The target is a type II toxin-antitoxin system HicB family antitoxin from Betaproteobacteria.

Target sequence: MYYPAQFTPAKEGGFVVTFRDLPEAITQGDNLTEAREMAVDVLLSTINFYLEEKYPVPLPSQAQEGEQLIKLPTSISAKVLLLNEMLNQEIGKVKPKTIK

Starting nanobody binder, numbered sequentially: QVQLVESGGGLVQAGGSLRLSCAASGFTFSRYAMGWYRQAPGKQRELVAAINILGEPDYGDSVKGRFTISRGNAKNTVYLQMNSLSVEDTAVYYCARGRNGGLFLEHPRNVAYWGQGTQVTVSS

Predicted structure:
Amino acid sequence: MYYPAQFTPAKEGGFVVTFRDLPEAITQGDNLTEAREMAVDVLLSTINFYLEEKYPVPLPSQAQEGEQLIKLPTSISAKVLLLNEMLNQEIGKVKPKTIK
Amino acid sequence: QVQLVESGGGLVQAGGSLRLSCAASGFTFSRYAMGWYRQAPGKQRELVAAINILGEPDYGDSVKGRFTISRGNAKNTVYLQMNSLSVEDTAVYYCARGRNGGLFLEHPRNVAYWGQGTQVTVSS
């Protein structure tokens, strides 16, 4: 599972990394290589938070121009899909509500 | 070694103002969300304000409009301007560092590091 990320040059050099599908996932690196490493870390930490709290996990959107794809590990991707399916079956028995 | 050192607490009369500072060291300050929590006697520690690495703030409902969080990345310092203080604002105020640059600070379990705290006492 791959999430699109925006790499924006920072005033002090390096890049700020943001995820359109995960507004909470924000990080920064001193160069493109480090920023990409930090993006993998923040993606994983953010998804693990959703899994721990049993919140529906936003699925990745199609990448827009200039966005880079960040891989979510296959084992974690499986947990995301399982949780969302479990929550969808429960929501199907009760009217859905959005949490935030 | 991560260190967060609060200052600016003290005794103030109701309706007054205080400015808290948190000096940070031992990490790259610009990479982490920062925040302020408080704990009144007999109560749970609660979020007061948080600020992400983009400078976007979030506030607890009871302080919104009265308190302002800001950060000075060049000085490795996060600030809390507290205006229109009431006795209900009396608490120990803690500086907090998040796990990343985004705003997950509203849950204390998402705080990676805490300061030692500074007492704010509001008298009537």
């Amino acid at each position: 599972m791959y999430y699109p990320a925006q790499f924006t040059p920072a005033k002090e050099g390096g890049f700020v990394v943001t995820f359109r599908d995960l507004p909470e996932a924000i990080t920064q690196g001193d160069n493109l290589t480090e920023a990409r490493e930090m993006a993998v870390d923040v993606l994983l930490s953010t998804i693990n938070f959703y899994l721990e709290e049993k919140y529906p996990v936003p699925l990745p959107s199609q990448a827009q121009e200039g966005e880079q794809l960040i891989k979510l590990p296959t084992s974690i991707s499986a947990k995301v899909l399982l949780l969302n399916e479990m929550l969808n079956q429960e929501i199907g028995k009760v009217k859905p509500k959005t949490i935030k | 070694q991560v260190q967060l050192v609060e200052s600016g607490g003290g005794l103030v009369q109701a309706g007054g103002s205080l400015r808290l500072s948190c000096a940070a060291s031992g990490f790259t300050f610009s990479r982490y969300a920062m925040g302020w929590y408080r704990q009144a006697p007999g109560k749970q520690r609660e979020l007061v304000a948080a600020i992400n690495i983009l400078g976007e703030p979030d506030y607890g409902d009871s302080v919104k409009g009265r308190f302002t969080i800001s950060r000075g990345n060049a000085k490795n310092t996060v600030y809390l301007q507290m205006n229109s203080l009431s006795v209900e604002d009396t608490a120990v105020y803690y500086c907090a560092r998040g796990r990343n640059g985004g705003l997950f600070l509203e849950h204390p379990r998402n705080v990676a590091y805490w300061g030692q705290g500074t007492q704010v006492t509001v008298s009537s």

All structures and all verdicts on binding here are computed rather than measured.

## Variant 1

Would changing binder glycine 101 to histidine and asparagine 110 to histidine make the complex more or less stable?

Prediction: About equally stable, so the starting design stays. In CDR3, His101 gives up glycine's backbone hydrogen bond with target Ile26 and lies against target Met38 and Asp41. His110 still touches target Phe49 and adds a hydrogen bond to target Glu53. The binder shifts, and gains and losses may cancel.

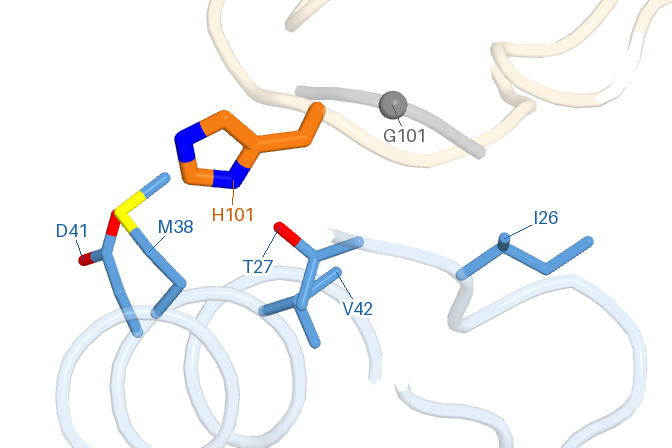
Glycine 101 (gray, overlaid on the new pose) to histidine (orange), with target Ile26, Met38 and Asp41 (blue). The close-ups each come from a single predicted structure, whose polar contacts are dashed; only those that persist from model to model count as bonds in the text.

## Variant 2

Relative to the starting design, would asparagine 110 to tryptophan raise or lower binding?

Prediction: Raise it, most likely, and Trp110 is carried forward. Asparagine touches only target Phe49, whereas tryptophan also reaches target Glu52 and hydrogen-bonds to Glu53. Its broad ring and NH donor probably suit this aromatic, acidic stretch of helix.

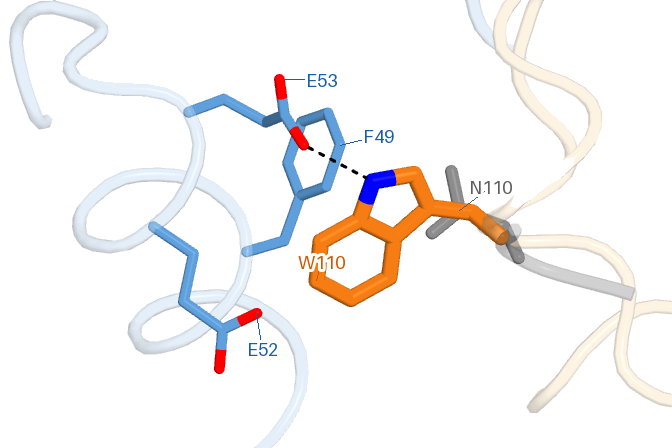
Asparagine 110 to tryptophan, with target Phe49, Glu52 and Glu53.

## Variant 3

Does a binder with asparagine 100 to histidine and histidine 107 to tyrosine at least match the best design so far?

Prediction: Yes, and surpasses it, so both CDR3 replacements stay. Position 100 extends from target Val42 to Asp41 and Ser45, hydrogen-bonding to the serine. Position 107 trades target Pro96 for Phe49 and Tyr55, with a hydrogen bond to the latter. Either ring, or both, could explain the gain.

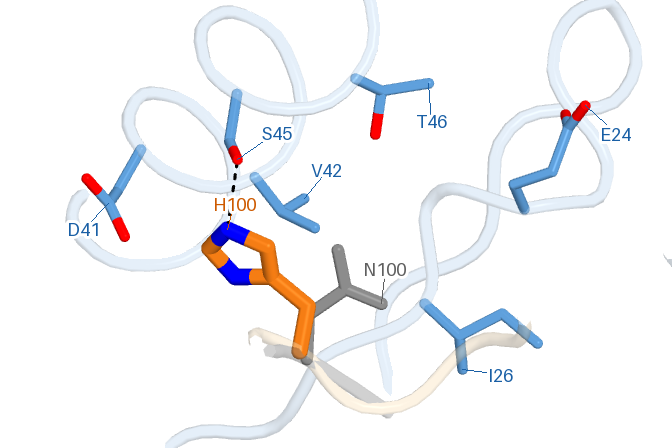
Asparagine 100 to histidine, with target Asp41, Val42 and Ser45.

## Variant 4

Do histidine 100 to asparagine and tryptophan 110 to tyrosine make the nanobody bind better?

Prediction: No, it binds worse, and neither is kept. Asn100 retains target Val42 but loses Asp41 and Ser45. Tyr110 still meets target Phe49 and hydrogen-bonds to Glu52 as well as Glu53, while binder Tyr107 loses its bond to target Tyr55. Smaller side chains may cover the helix less well, though the two effects cannot be separated.

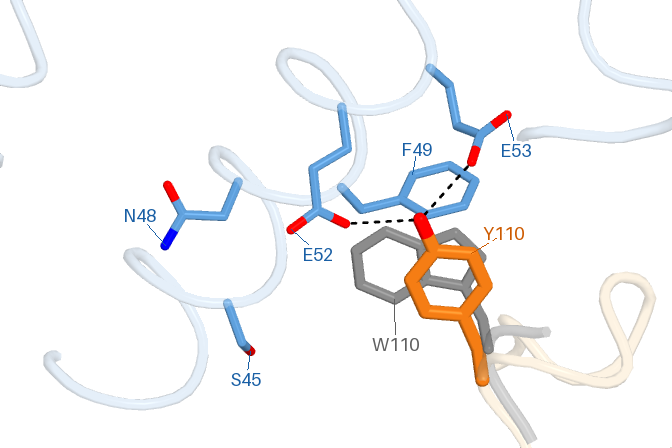
Tryptophan 110 to tyrosine, with target Phe49, Glu52 and Glu53.

## Variant 5

Should aspartate 58 to tryptophan leave binding intact, or change it?

Prediction: Leave it intact, and Asp58 stays. This CDR2 aspartate only grazes target Lys100, while tryptophan rests against target Ile99. Binder Gly102 gains a backbone hydrogen bond with target Ile26, and binder Glu106 a salt bridge with target Lys97. The contacts do not explain why no benefit follows.

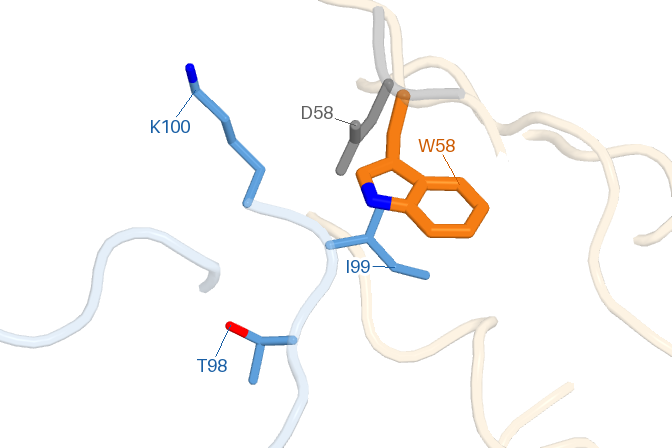
Aspartate 58 to tryptophan, with target Ile99 and Lys100.

## Variant 6

Does leucine 103 to phenylalanine improve binding, or is it a liability?

Prediction: Neither; it is neutral, and Leu103 stays. This CDR3 leucine brushes target Glu24 and Ile99, and phenylalanine leans on target Lys100 instead. One contact at the very end of the target chain may be worth little.

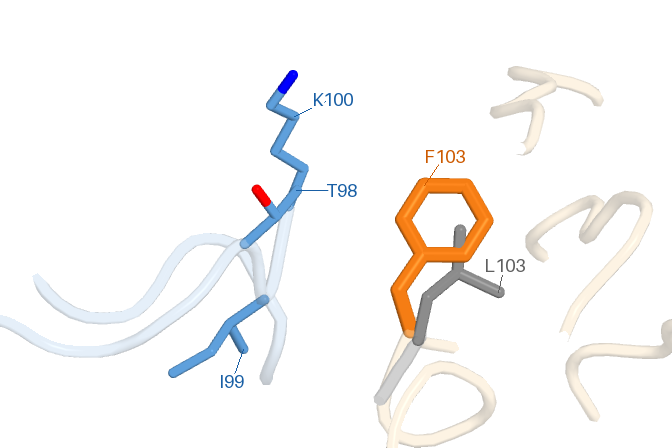
Leucine 103 to phenylalanine, with target Ile99 and Lys100.

## Variant 7

With glycine 102 to phenylalanine and tyrosine 107 to methionine, would the complex be more or less stable?

Prediction: Less stable, so both are dropped. In CDR3, Gly102 hardly reaches target Glu24 and Ile26, whereas phenylalanine covers target Glu24, Val42, Ser45 and Thr46. Binder Phe104 loses Glu24 and Thr46, suggesting that the rings compete for one surface. Met107 touches target Phe49, Glu53 and Pro96 but gives up Tyr55, another possible cost.

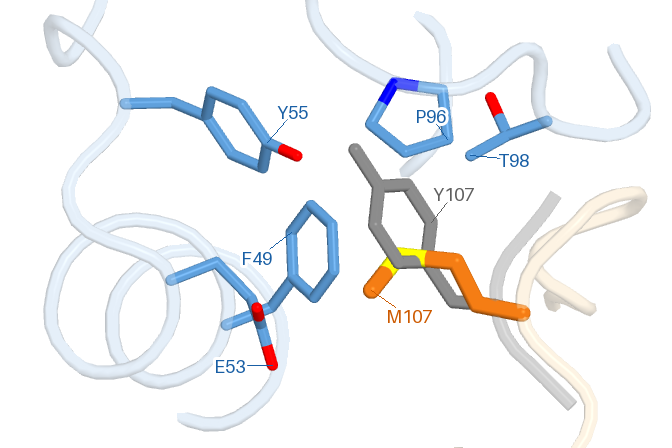
Tyrosine 107 to methionine, with target Phe49, Glu53, Tyr55 and Pro96.

## Variant 8

Relative to the best design so far, would glycine 101 to serine raise or lower binding?

Prediction: Lower it, most likely, so Gly101 stays. Serine hydrogen-bonds to target Thr27, but the backbone bond with target Ile26 disappears. Binder His100 also loses target Val42, and binder Tyr107 its bond to target Tyr55. Having no side chain probably lets glycine pair closely with the target strand.

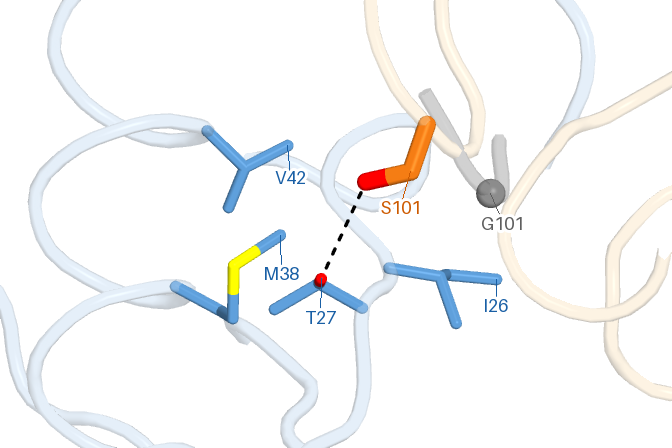
Glycine 101 to serine, with target Ile26 and Thr27.

## Variant 9

Is a binder with tyrosine 107 to phenylalanine at least as good as the best design so far?

Prediction: Yes, it matches it, though Tyr107 is retained. Phenylalanine cannot hydrogen-bond to target Tyr55, yet still sits against target Phe49 and Tyr55 and adds Pro96. The ring seems to matter more than the hydroxyl.

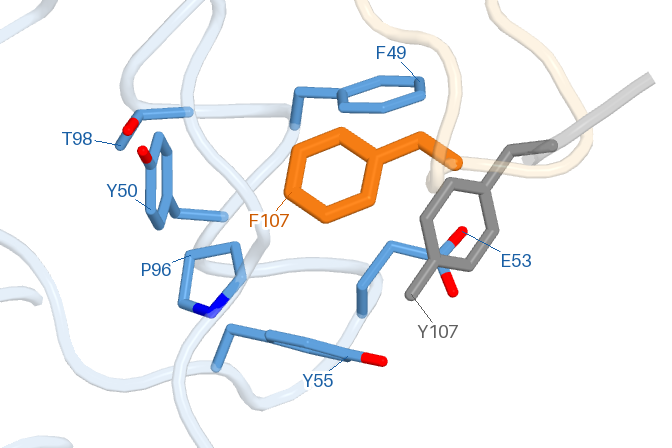
Tyrosine 107 to phenylalanine, with target Phe49, Tyr55 and Pro96.

## Variant 10

Do glycine 102 to phenylalanine and leucine 103 to glycine make binding better?

Prediction: No, it is far worse, and neither is kept. Both positions start with only glancing contacts. Phe102 now meets target Glu24, Thr46 and Phe49, and Gly103 forms a backbone hydrogen bond with Glu24. However, the binder shifts, its Phe104 loses target Thr46 and Phe49, and its Arg31 loses the salt bridge to target Asp30. The new ring again appears to displace Phe104, though glycine may also loosen the loop.

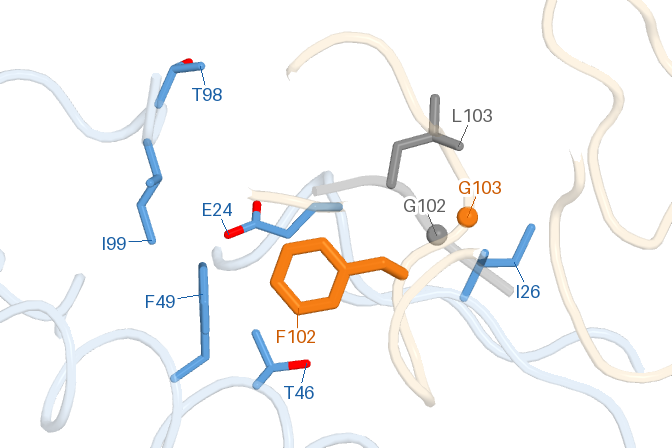
Glycine 102 to phenylalanine and leucine 103 to glycine, with target Glu24, Thr46 and Phe49.

## Variant 11

Should histidine 100 to aspartate leave binding intact, or change it?

Prediction: Change it, for the worse, so His100 stays. Aspartate keeps target Val42 but loses Asp41 and the hydrogen bond to Ser45. It is shorter than histidine, and target Asp41 probably repels its negative charge.

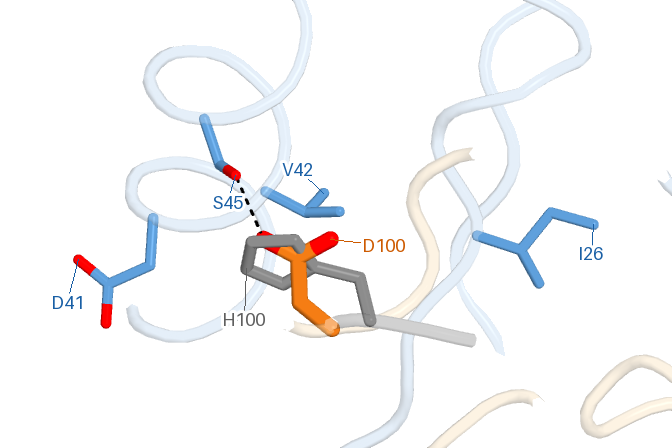
Histidine 100 to aspartate, with target Asp41, Val42 and Ser45.

## Variant 12

Do arginine 31 to lysine and glycine 102 to asparagine improve binding, or are they a liability?

Prediction: They improve binding, and both are carried forward. In CDR1, Lys31 preserves the salt bridges to target Asp30 and Glu34 but loses Gln28. Asn102 settles against target Glu24 and Ile26, which glycine only skims, and hydrogen-bonds to the backbone of target Lys100. Binder Leu105 and Trp110 also gain target Ile99 and Asn48, respectively. The contacts suggest a good fit for a small polar residue at 102, but neither replacement is tested alone.

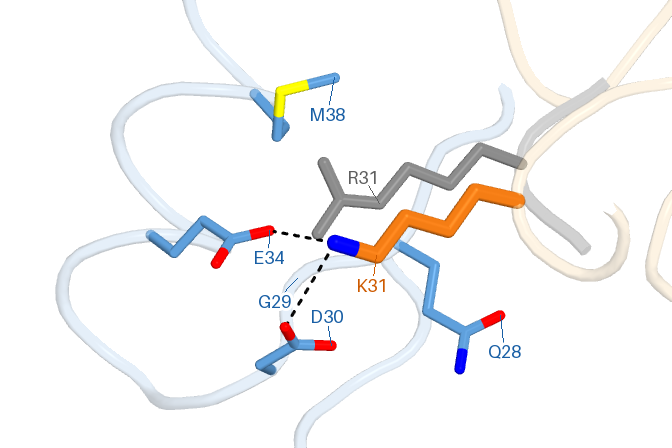
Arginine 31 to lysine, with target Gln28, Asp30 and Glu34.

## Variant 13

Would glycine 101 to methionine make the complex more or less stable?

Prediction: Far less stable, so Gly101 stays. The backbone hydrogen bond with target Ile26 gives way to a faint touch. Binder Asn102 also loses Ile26, and binder Phe104 loses target Glu24. The long side chain probably pushes this part of CDR3 off the strand.

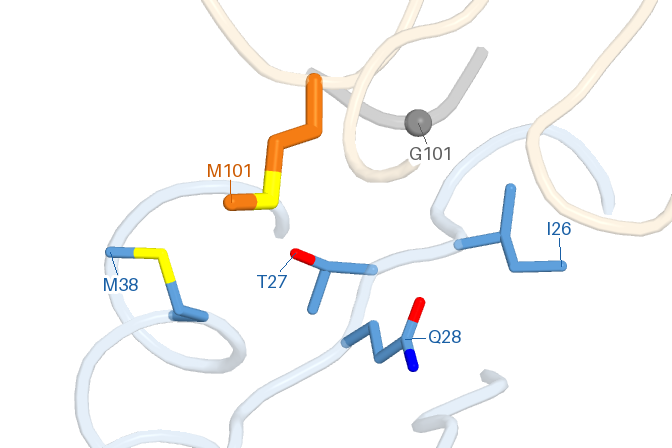
Glycine 101 to methionine, with the old binder overlaid on the new pose, beside target Ile26 and Thr27.

## Variant 14

Would asparagine 102 to aspartate and glutamate 106 to glutamine raise or lower binding?

Prediction: Most likely lower it greatly, so both are dropped. Asp102 keeps target Ile26 but loses Glu24 and Lys100. Aspartate lacks the amide that can donate a hydrogen bond, and target Glu24 may repel it. Further along CDR3, Gln106 loses glutamate's slight contact with target Lys97, so lost charge attraction may contribute too.

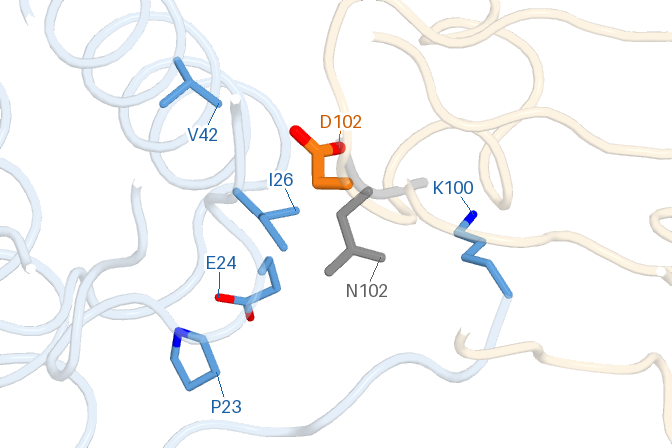
Asparagine 102 to aspartate, with target Glu24, Ile26 and Lys100.

## Variant 15

Does a binder with histidine 100 to aspartate and asparagine 102 to glycine clear the bar set by the best design so far?

Prediction: No, it falls far short and is set aside. Asp100 keeps target Val42 but loses the hydrogen bond that histidine now makes to target Asp41. Gly102 gives up target Lys100 and scarcely reaches Glu24 and Ile26. The drop is larger than with Asp100 alone in variant 11, which suggests that Asn102 contributes.

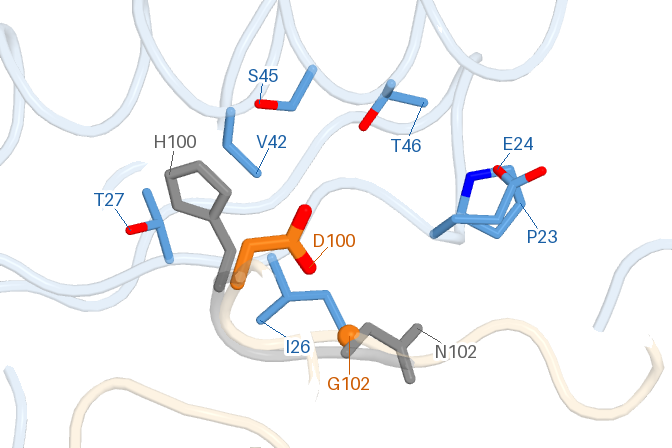
Histidine 100 to aspartate and asparagine 102 to glycine, with target Glu24, Ile26 and Val42.

## Variant 16

Do histidine 100 to leucine and phenylalanine 104 to leucine make the nanobody bind better?

Prediction: No, it binds far worse, and neither is kept. Leu100 touches target Val42 and Ser45 but cannot replace the hydrogen bond to Asp41. Leu104 retains target Glu24 and Phe49, though without an aromatic face. The binder shifts, its Asn102 leaving target Ile26 and its Leu105 leaving target Thr98 and Ile99. Either lost ring may have helped to seat CDR3.

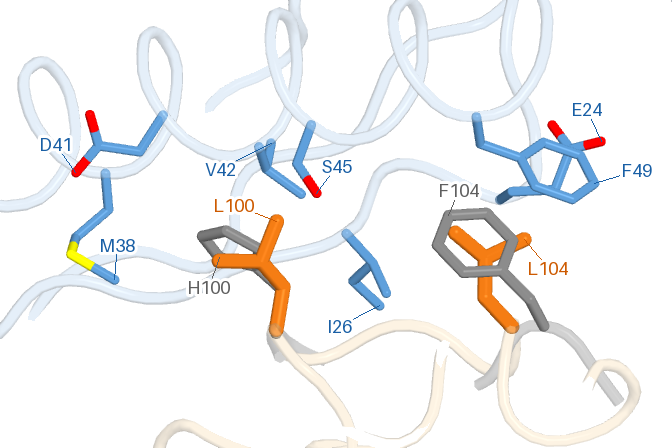
Histidine 100 to leucine and phenylalanine 104 to leucine, with target Glu24, Asp41, Val42 and Phe49.

## What the target wants

The best design overall is variant 12, which carries Lys31, His100, Asn102, Tyr107 and Trp110. It is predicted to bind far better than the start, with a confidently modelled interface.

Final sequence: QVQLVESGGGLVQAGGSLRLSCAASGFTFSKYAMGWYRQAPGKQRELVAAINILGEPDYGDSVKGRFTISRGNAKNTVYLQMNSLSVEDTAVYYCARGRHGNLFLEYPRWVAYWGQGTQVTVSS

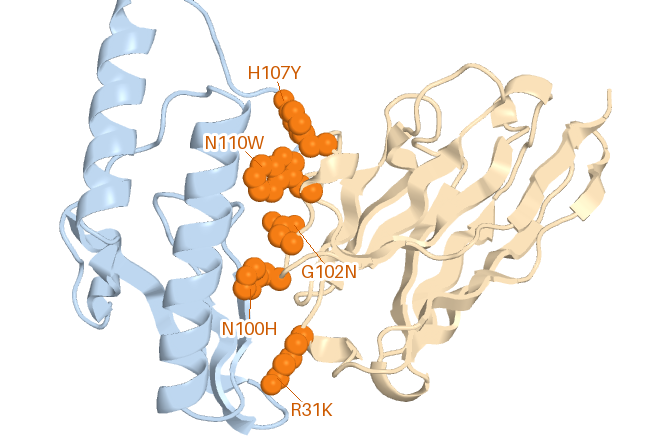
The final complex, with the target pale blue, the binder pale orange and the replaced side chains as orange spheres.

The predictions favor an interface carried mainly by CDR3. Along the target strand, they favor glycine at binder position 101 for backbone pairing with target Ile26, and a small neutral hydrogen-bond donor such as asparagine at 102. Along the helix, they favor rings: histidine at 100 beside target Asp41 and Val42, tyrosine or phenylalanine at 107 against target Phe49 and nearby Tyr55, and tryptophan at 110 over target Phe49, Glu52 and Glu53.

The best design also keeps Phe104 against target Phe49 and Ile53 against target Ile26. Its positive charges face acidic pairs, Lys31 meeting target Asp30 and Glu34, and Arg109 meeting target Glu52 and Glu53.

The predictions disfavor aspartate at binder position 100 and side chains at 101, where every replacement tried breaks the backbone bond and only histidine, paired with His110, breaks even. On the evidence of paired replacements, they also disfavor phenylalanine or aspartate at 102, and leucines at 100 and 104 together. Larger aromatic residues at 58 or 103 bring no predicted gain.